Designing a nanobody against a PaaI family thioesterase

How does a binder grip a surface that is already comfortable in water? This site on a PaaI family thioesterase from Betaproteobacteria consists of strands crowded with charged and polar side chains, a small hydrophobic patch and a neighbouring acidic loop. Any polar group that a binder covers must give up water and needs something in return. The structures and binding effects described here, however plausible, are computed predictions and have not been measured.

Target sequence: MSARPSPAPARWRSTVPLYIHLGFQLDALDDGRSQVRLKFQPHLGNSRGEVHGGSVAAIVDAAMSQAVRSLVDKALGVATMTMNLTYLAPARGEIVCKGTVIKRGRSVMFAEAEVFGEDGELACRASASYRILPKTVYDGKP

Starting nanobody (VHH): QVQLVESGGGLVQAEGSLRLSCLVSGDIYNSIFMGWYRQAPGKQREFVARISRTGTTKYADSVRGRFTISKDNSKKTLYLQMGSLQPEDTAVYYCRLNFFNDYWGQGTQVTVSS

Folding the sequences together gives this model.
Amino acid sequence: MSARPSPAPARWRSTVPLYIHLGFQLDALDDGRSQVRLKFQPHLGNSRGEVHGGSVAAIVDAAMSQAVRSLVDKALGVATMTMNLTYLAPARGEIVCKGTVIKRGRSVMFAEAEVFGEDGELACRASASYRILPKTVYDGKP
Amino acid sequence: QVQLVESGGGLVQAEGSLRLSCLVSGDIYNSIFMGWYRQAPGKQREFVARISRTGTTKYADSVRGRFTISKDNSKKTLYLQMGSLQPEDTAVYYCRLNFFNDYWGQGTQVTVSS
């Protein structure tokens, strides 16, 4: 039996300053699927000490958009068109979000996500659509 | 590829004990949770116990106080210590890993005789 090498650390498909600012950690990214993690931080929490719904929305979009980006040429843009979240339970402690592309179109992709709290319970389920954009040169940018 | 291999099943007398093990061929550190499920003949698979990445445990009411779930990240192994076994605990026990994908083992038979 040949030894399986340790997996290389997962890398973001693109550098995103918001992920660095919020402290998102990428656990895995492969072939239209992602797993993103966020340690609890009080300034990302709500008044009850739970992860704020806006912080959950941010990791949901990160997980799904990166899953989409893993399927498209690096030269193309990916933009969120729609995103719907259902908050099923409080998100406590460290959260983990799994993103999955469920439909692969040329110009639009559809993805889903699940968010789990530190106890392993499903805290949020989401769906979204993403537009695949050609690279565009914009005149007049500063 | 992630594979889960259960062991430790067998035949045991009522009130006896068994310890199940589940060896994982992949990384379990970043799992969302790992757990044990069981299926008796003619019944649906049912939850037994799970443990989160941070060590938070949950048990089915039918096993609470008798079973203990634990894991050893360095050995990539999940355990189920089963005590005070009863004939109703007879089932095939399956290991589950929820990470990136949802992985299941092939199962190990536990038979409790009266």

Residues are numbered sequentially along each chain, not by an antibody scheme. At the start, the binder's CDR1 lies across target D27, Q35, R37, V96, K98 and F116. CDR2 faces target E94 and the loop from E118 to E121, while CDR3 meets target K98 and the stretch from A28 to Q35. Every swap is in the binder, and each mutant is made from and compared with the template, the best design so far.

1. The first mutant is F33->Q + N98->W. In CDR1, F33 only grazes target G120; in CDR3, N98 hydrogen-bonds to target K98. Would I regret ordering this pair? Probably: predicted binding is far worse. The model cannot place the mutant on the target with confidence, so there are no new contacts to interpret. Tryptophan may be too large for the space, or losing F33 may unsettle the binder's own loops. The template stays.

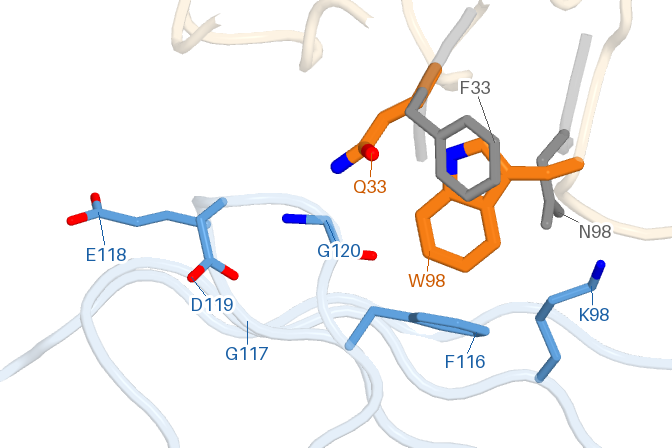
F33->Q + N98->W laid onto the template's pose near target K98, F116 and E118 to G120, with old side chains gray, new ones orange and target residues blue. These views use one predicted model apiece and draw its polar contacts as dashes; only those that persist from model to model count as bonds in the text.

2. In CDR2, T54 hydrogen-bonds to the backbone of target E118. In CDR3, F100 rests on target A28, D30, R33 and S34, and its backbone bonds to target Q35 and K98. Does binding get better or worse with T54->K + F100->Y? Most likely neither, by the prediction. K54 forms a salt bridge with target E118, and Y100 covers the same residues as phenylalanine. Binder R50 and T56 gain hydrogen bonds to the acidic loop while S52 loses its own, so gains and losses may cancel. The template is unchanged.

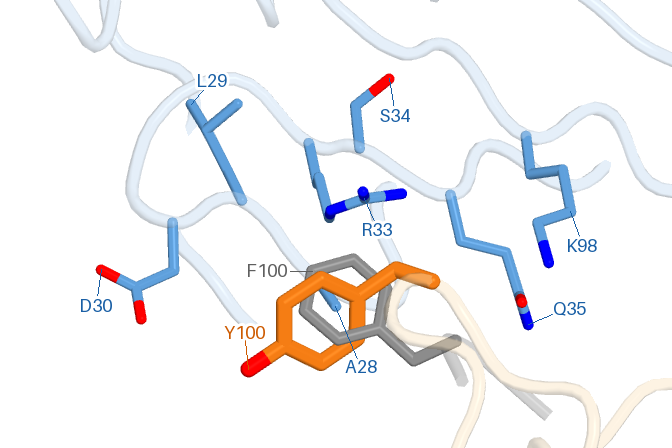
F100->Y beside target A28 to D30, R33 to Q35 and K98.

3. T56, in CDR2, leans against target D119. If the binder carried T56->I, would it bind more strongly? Yes, it is predicted to. I56 keeps that contact and also reaches target E118. Even acidic side chains have nonpolar carbons behind their charged tips, and the larger isoleucine probably covers more of them. This mutant becomes the template.

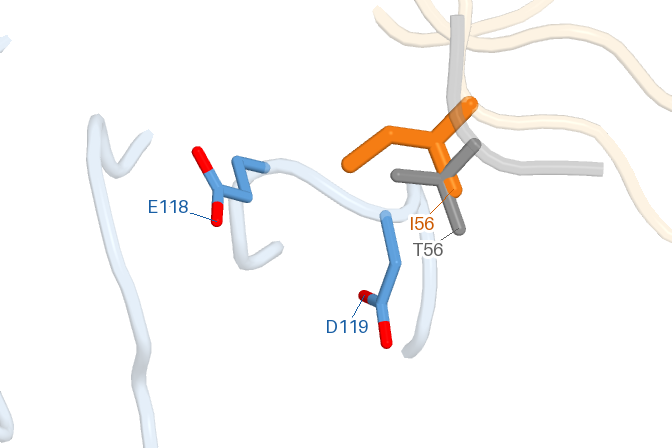
T56->I beside target E118 and D119.

4. S52, in CDR2, hydrogen-bonds to the backbone of target E118 and touches D119. F100 lies on target A28, L29, D30, R33 and S34. Does S52->Y + F100->Y improve affinity? No, predicted affinity drops sharply, and no reliable bound arrangement emerges. Y100 is tolerated in mutant 2, so suspicion falls on Y52, whose ring may not fit where serine sits so close to the target backbone. Neither swap is kept.

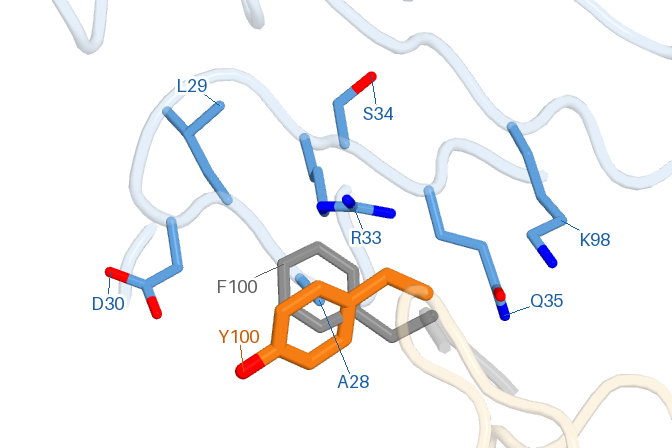
F100->Y with target A28 to D30, R33 to Q35 and K98.

5. The next mutant is S52->T + F99->E. S52 holds target E118 and D119 as before, and F99, in CDR3, rests on target Q35. Is the pair expected to improve, impair or maintain binding? It likely maintains it. T52 reproduces the serine's contacts, while E99 leaves target Q35 and makes a backbone hydrogen bond to target K98. The binder shifts, with its I32 coming off Q35 and its T54 gaining a bond to E118, which may compensate for the missing ring. The template stands.

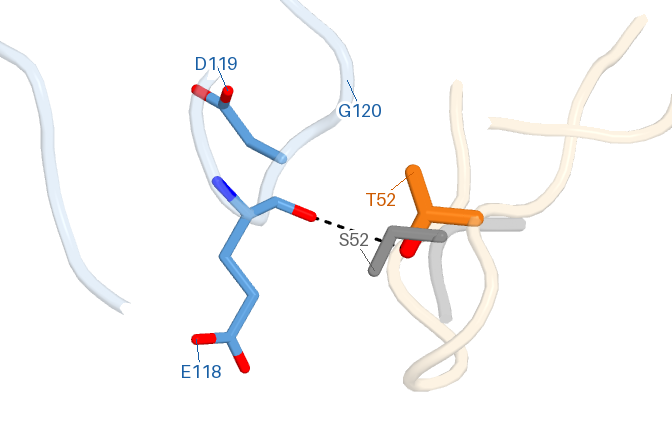
S52->T beside target E118, D119 and G120.

6. R53, in CDR2, forms a salt bridge with target E94 but lies near the positive charge of target R37. F100 covers its patch between target A28 and S34. Would R53->S + F100->L be an order to regret? Not really; predicted binding is about the same. S53 hardly reaches either neighbour, so an attraction and a repulsion disappear together, perhaps at little net cost. L100 keeps target A28, R33, S34 and the backbone bond to Q35, and binder F99 and N101 settle against A28 and R33 respectively. The pair is set aside.

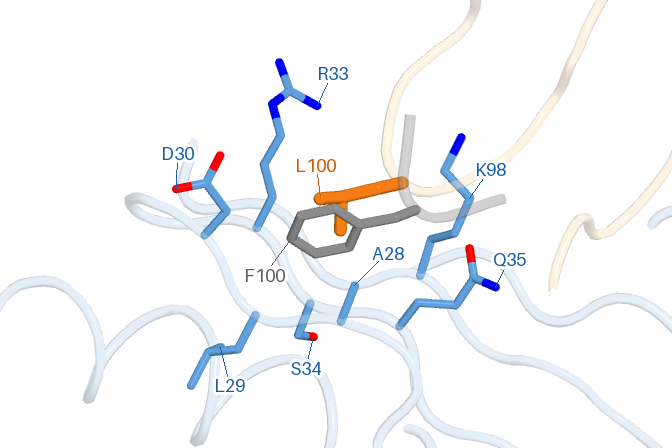
F100->L among target A28 to D30, R33 to Q35 and K98.

7. S52 touches target D119 and bonds to the E118 backbone, and R53 pairs with target E94. Which way does binding go with S52->N + R53->K? Toward worse, the prediction says. N52 keeps the backbone bond but loses D119. K53 loses the salt bridge while remaining near target R37, so it seems to keep the repulsion without the reward. Either swap could be responsible, and the template stays.

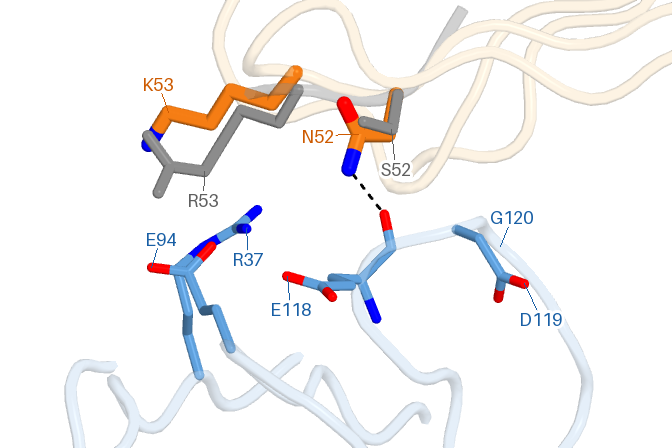
S52->N + R53->K near target R37, E94 and E118 to G120.

8. F100 spans target A28, L29, D30, R33 and S34, and its CDR3 neighbour N101 hydrogen-bonds to target R33. With F100->L + N101->R, would binding get stronger? Yes, in the model it would. L100 gives up L29 and D30, binder F99 gains target A28, and R101 lies against target R33 despite their like charges. Arginines can stack their flat ends, which may help here, although the contacts do not clearly explain the gain or divide it between the swaps. Both enter the template.

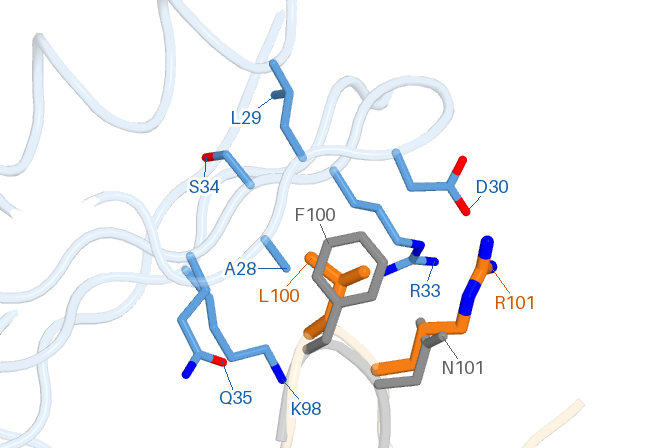
F100->L + N101->R with target A28 to D30, R33 to Q35 and K98.

9. In CDR1, N30 touches target D27, and its backbone bonds to target Q35 and R37. L100 sits on target A28, R33 and S34. Can N30->Y + L100->R be expected to raise affinity? No, the computed affinity falls steeply. Y30 adds contact with target P7 and R37 but loses the backbone bond to R37. R100 gains a salt bridge with target D30 and a backbone bond to K98, yet leaves R33 and S34. A positive charge beside target R33 may be a poor trade for leucine's fit. Neither swap is carried forward.

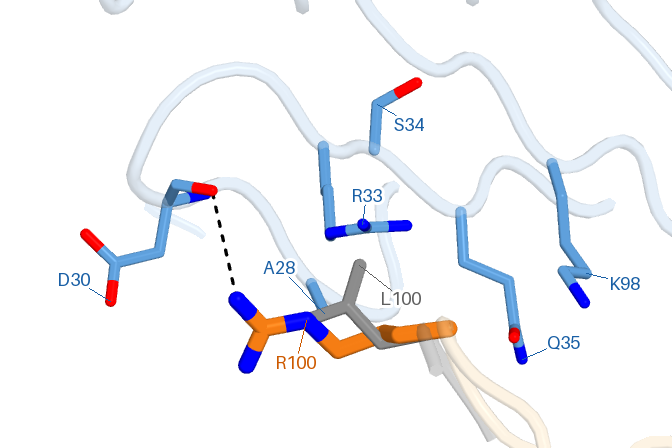
L100->R near target A28, D30, R33 to Q35 and K98.

10. Now take N30->Y + S52->T, where N30 meets target D27, Q35 and R37, and S52 meets target E118 and D119. Should binding improve, suffer or hold? It is predicted to improve. Y30 rests on D27 with its backbone bonded to Q35 and R37, while T52 stays on D119 without the bond to E118. The contacts show no obvious gain, though larger side chains might fill the interface better. The pair joins the template, and its result points to R100 as the likelier trouble in mutant 9.

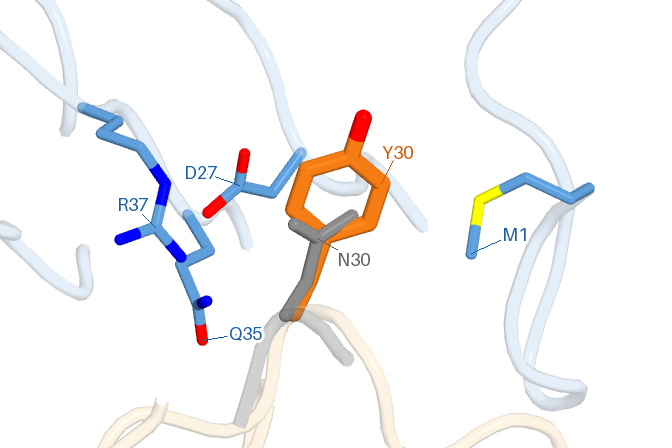
N30->Y beside target M1, D27, Q35 and R37.

11. S31, in CDR1, has no lasting contact with the target, and R53 pairs with target E94 close to R37. Would I be sorry to have ordered S31->V + R53->K? Not particularly; modelled binding is essentially unchanged. V31 just brushes target R37. K53 touches R37 and this time keeps the salt bridge with E94, so lysine can apparently stand in for arginine. The template remains.

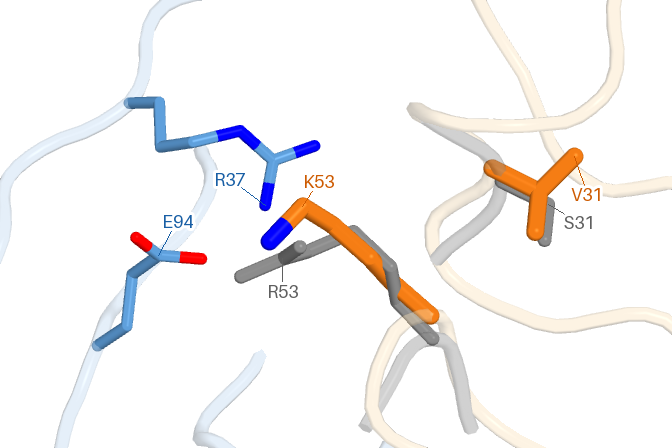
S31->V + R53->K near target R37 and E94.

12. I56 lies on target E118 and D119, and L100 on target A28, R33 and S34. Is binding better or worse with I56->R + L100->F? Much worse, according to the prediction. R56 forms a salt bridge with E118 but abandons D119, while F100 regains target L29 and D30. An exposed ion pair may be worth less than isoleucine's cover, and the ring may suit this CDR3 less well than leucine does. The effects cannot be separated, and both swaps are dropped.

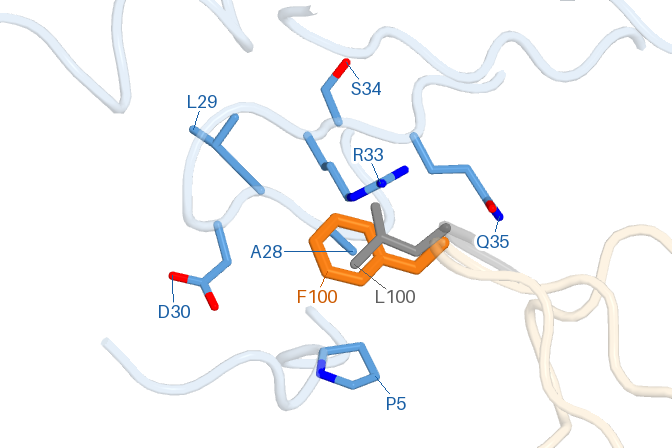
L100->F with target P5, A28 to D30 and R33 to Q35.

13. Besides touching target A28, R33 and S34, L100 makes a backbone hydrogen bond to target Q35. Would L100->P strengthen binding? No, it is predicted to weaken it greatly. P100 loses all those contacts and bonds through its backbone to target K98 instead. Binder I32 also leaves Q35, and binder N98 trades its side-chain bond to K98 for a backbone one. Proline has no backbone NH and restricts the chain, so it probably distorts CDR3. Leucine stays.

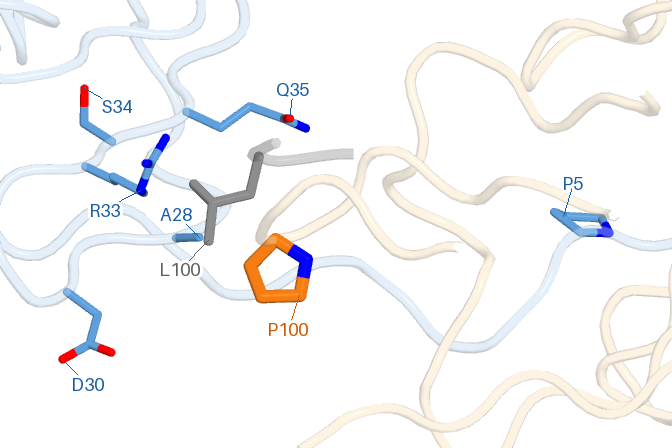
L100->P near target P5, A28, D30 and R33 to Q35.

14. F99 now rests on both target A28 and Q35. Does F99->I increase affinity? No, predicted affinity drops. I99 loses A28 and scarcely reaches Q35, suggesting that the shorter, branched side chain cannot cover what the ring does. The ring need not be essential in every setting, since glutamate is tolerated with a shifted pose in mutant 5. The template keeps F99.

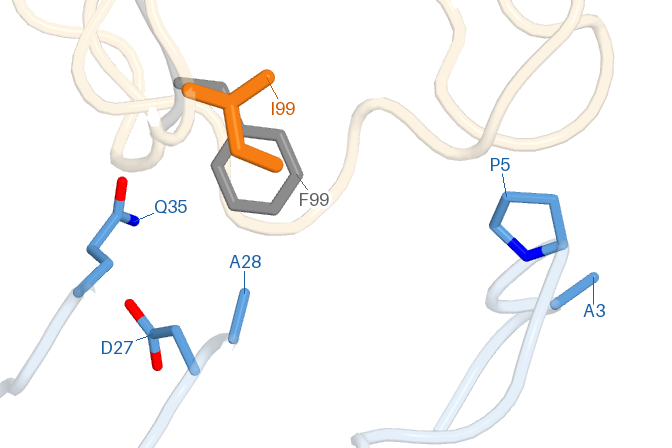
F99->I near target A3, P5, D27, A28 and Q35.

15. Binder N98 hydrogen-bonds to target K98. Is N98->M likely to improve, impair or maintain binding? The prediction is that it improves it. M98 lies against the lysine, taking over a contact that binder I32 gives up. In CDR2, T52 and T54 gain hydrogen bonds to target E118, and R50 meets target G120. Flexible methionine probably suits the lysine's hydrocarbon stem, in a way that the rigid tryptophan of mutant 1 may not. M98 enters the template.

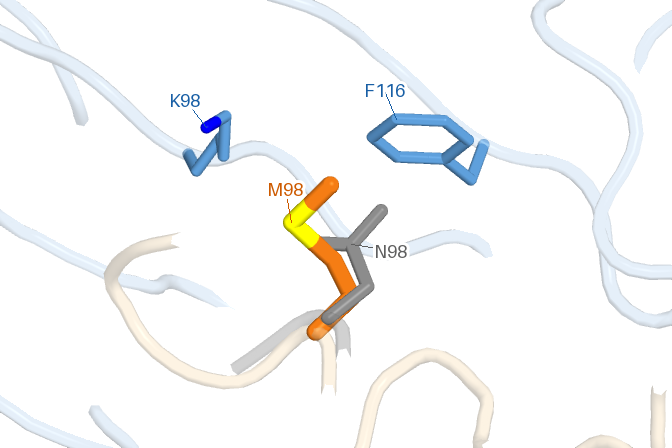
N98->M beside target K98 and F116.

16. R53 still pairs with target E94 near R37. Is R53->Y an order I would regret? Probably, as predicted binding gets worse. Y53 rests on R37 without the salt bridge, and binder R50 and T54 lose their contacts with target G120 and E118 respectively. Serine also forgoes the bridge in mutant 6 without a net loss, so the ring's bulk may be nudging CDR2 off the acidic loop. The swap is discarded.

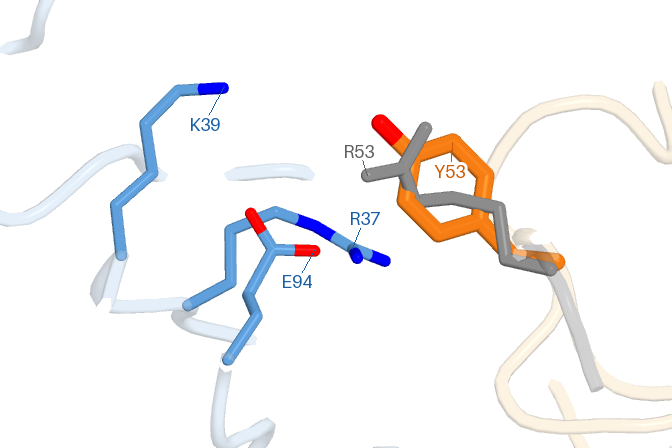
R53->Y near target R37, K39 and E94.

The best design overall is mutant 15, which carries N30->Y + S52->T + T56->I + N98->M + F100->L + N101->R. It is predicted to bind far better than the starting nanobody, and its interface is modelled with confidence.

Final sequence: QVQLVESGGGLVQAEGSLRLSCLVSGDIYYSIFMGWYRQAPGKQREFVARITRTGITKYADSVRGRFTISKDNSKKTLYLQMGSLQPEDTAVYYCRLMFLRDYWGQGTQVTVSS

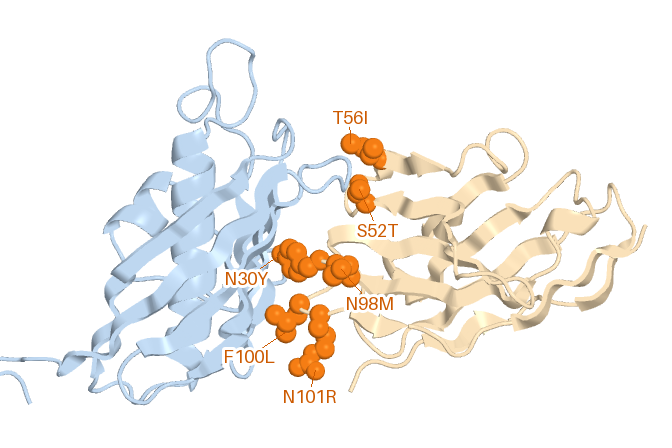
The whole final complex, with the target pale blue, the binder pale orange and the side chains that differ from the start as orange spheres.

What does this target want from a binder? Along its strands, the predictions favor well-fitted nonpolar side chains over a polar backbone that remains free to bond. Binder positions 30 and 100 supply backbone hydrogen bonds to target Q35, and I32 covers target Q35, V96 and F116. Methionine at 98 suits target K98, phenylalanine at 99 reaches target A28 and Q35, and leucine at 100 fits target A28, R33 and S34. Y30 and R101 belong to the favored set too, though each arrives with a partner swap.

At the acidic loop, the predictions favor a small hydroxyl-bearing residue at binder position 52 and isoleucine at 56, over target E118 and D119. Binder R50 and K58 pair with target E121 but are never varied, and arginine or lysine at 53 can pair with target E94.

The predictions argue against proline at 100, isoleucine at 99 and tyrosine at 53. Less certainly, because they come from paired swaps, they also warn against large rings at 52 and 98, glutamine at 33, asparagine at 52 and arginine at 56 or 100. Although the surface is rich in charge, none of the mutants that add a salt bridge is predicted to bind better, while both single swaps that help replace a small polar residue with a larger nonpolar one.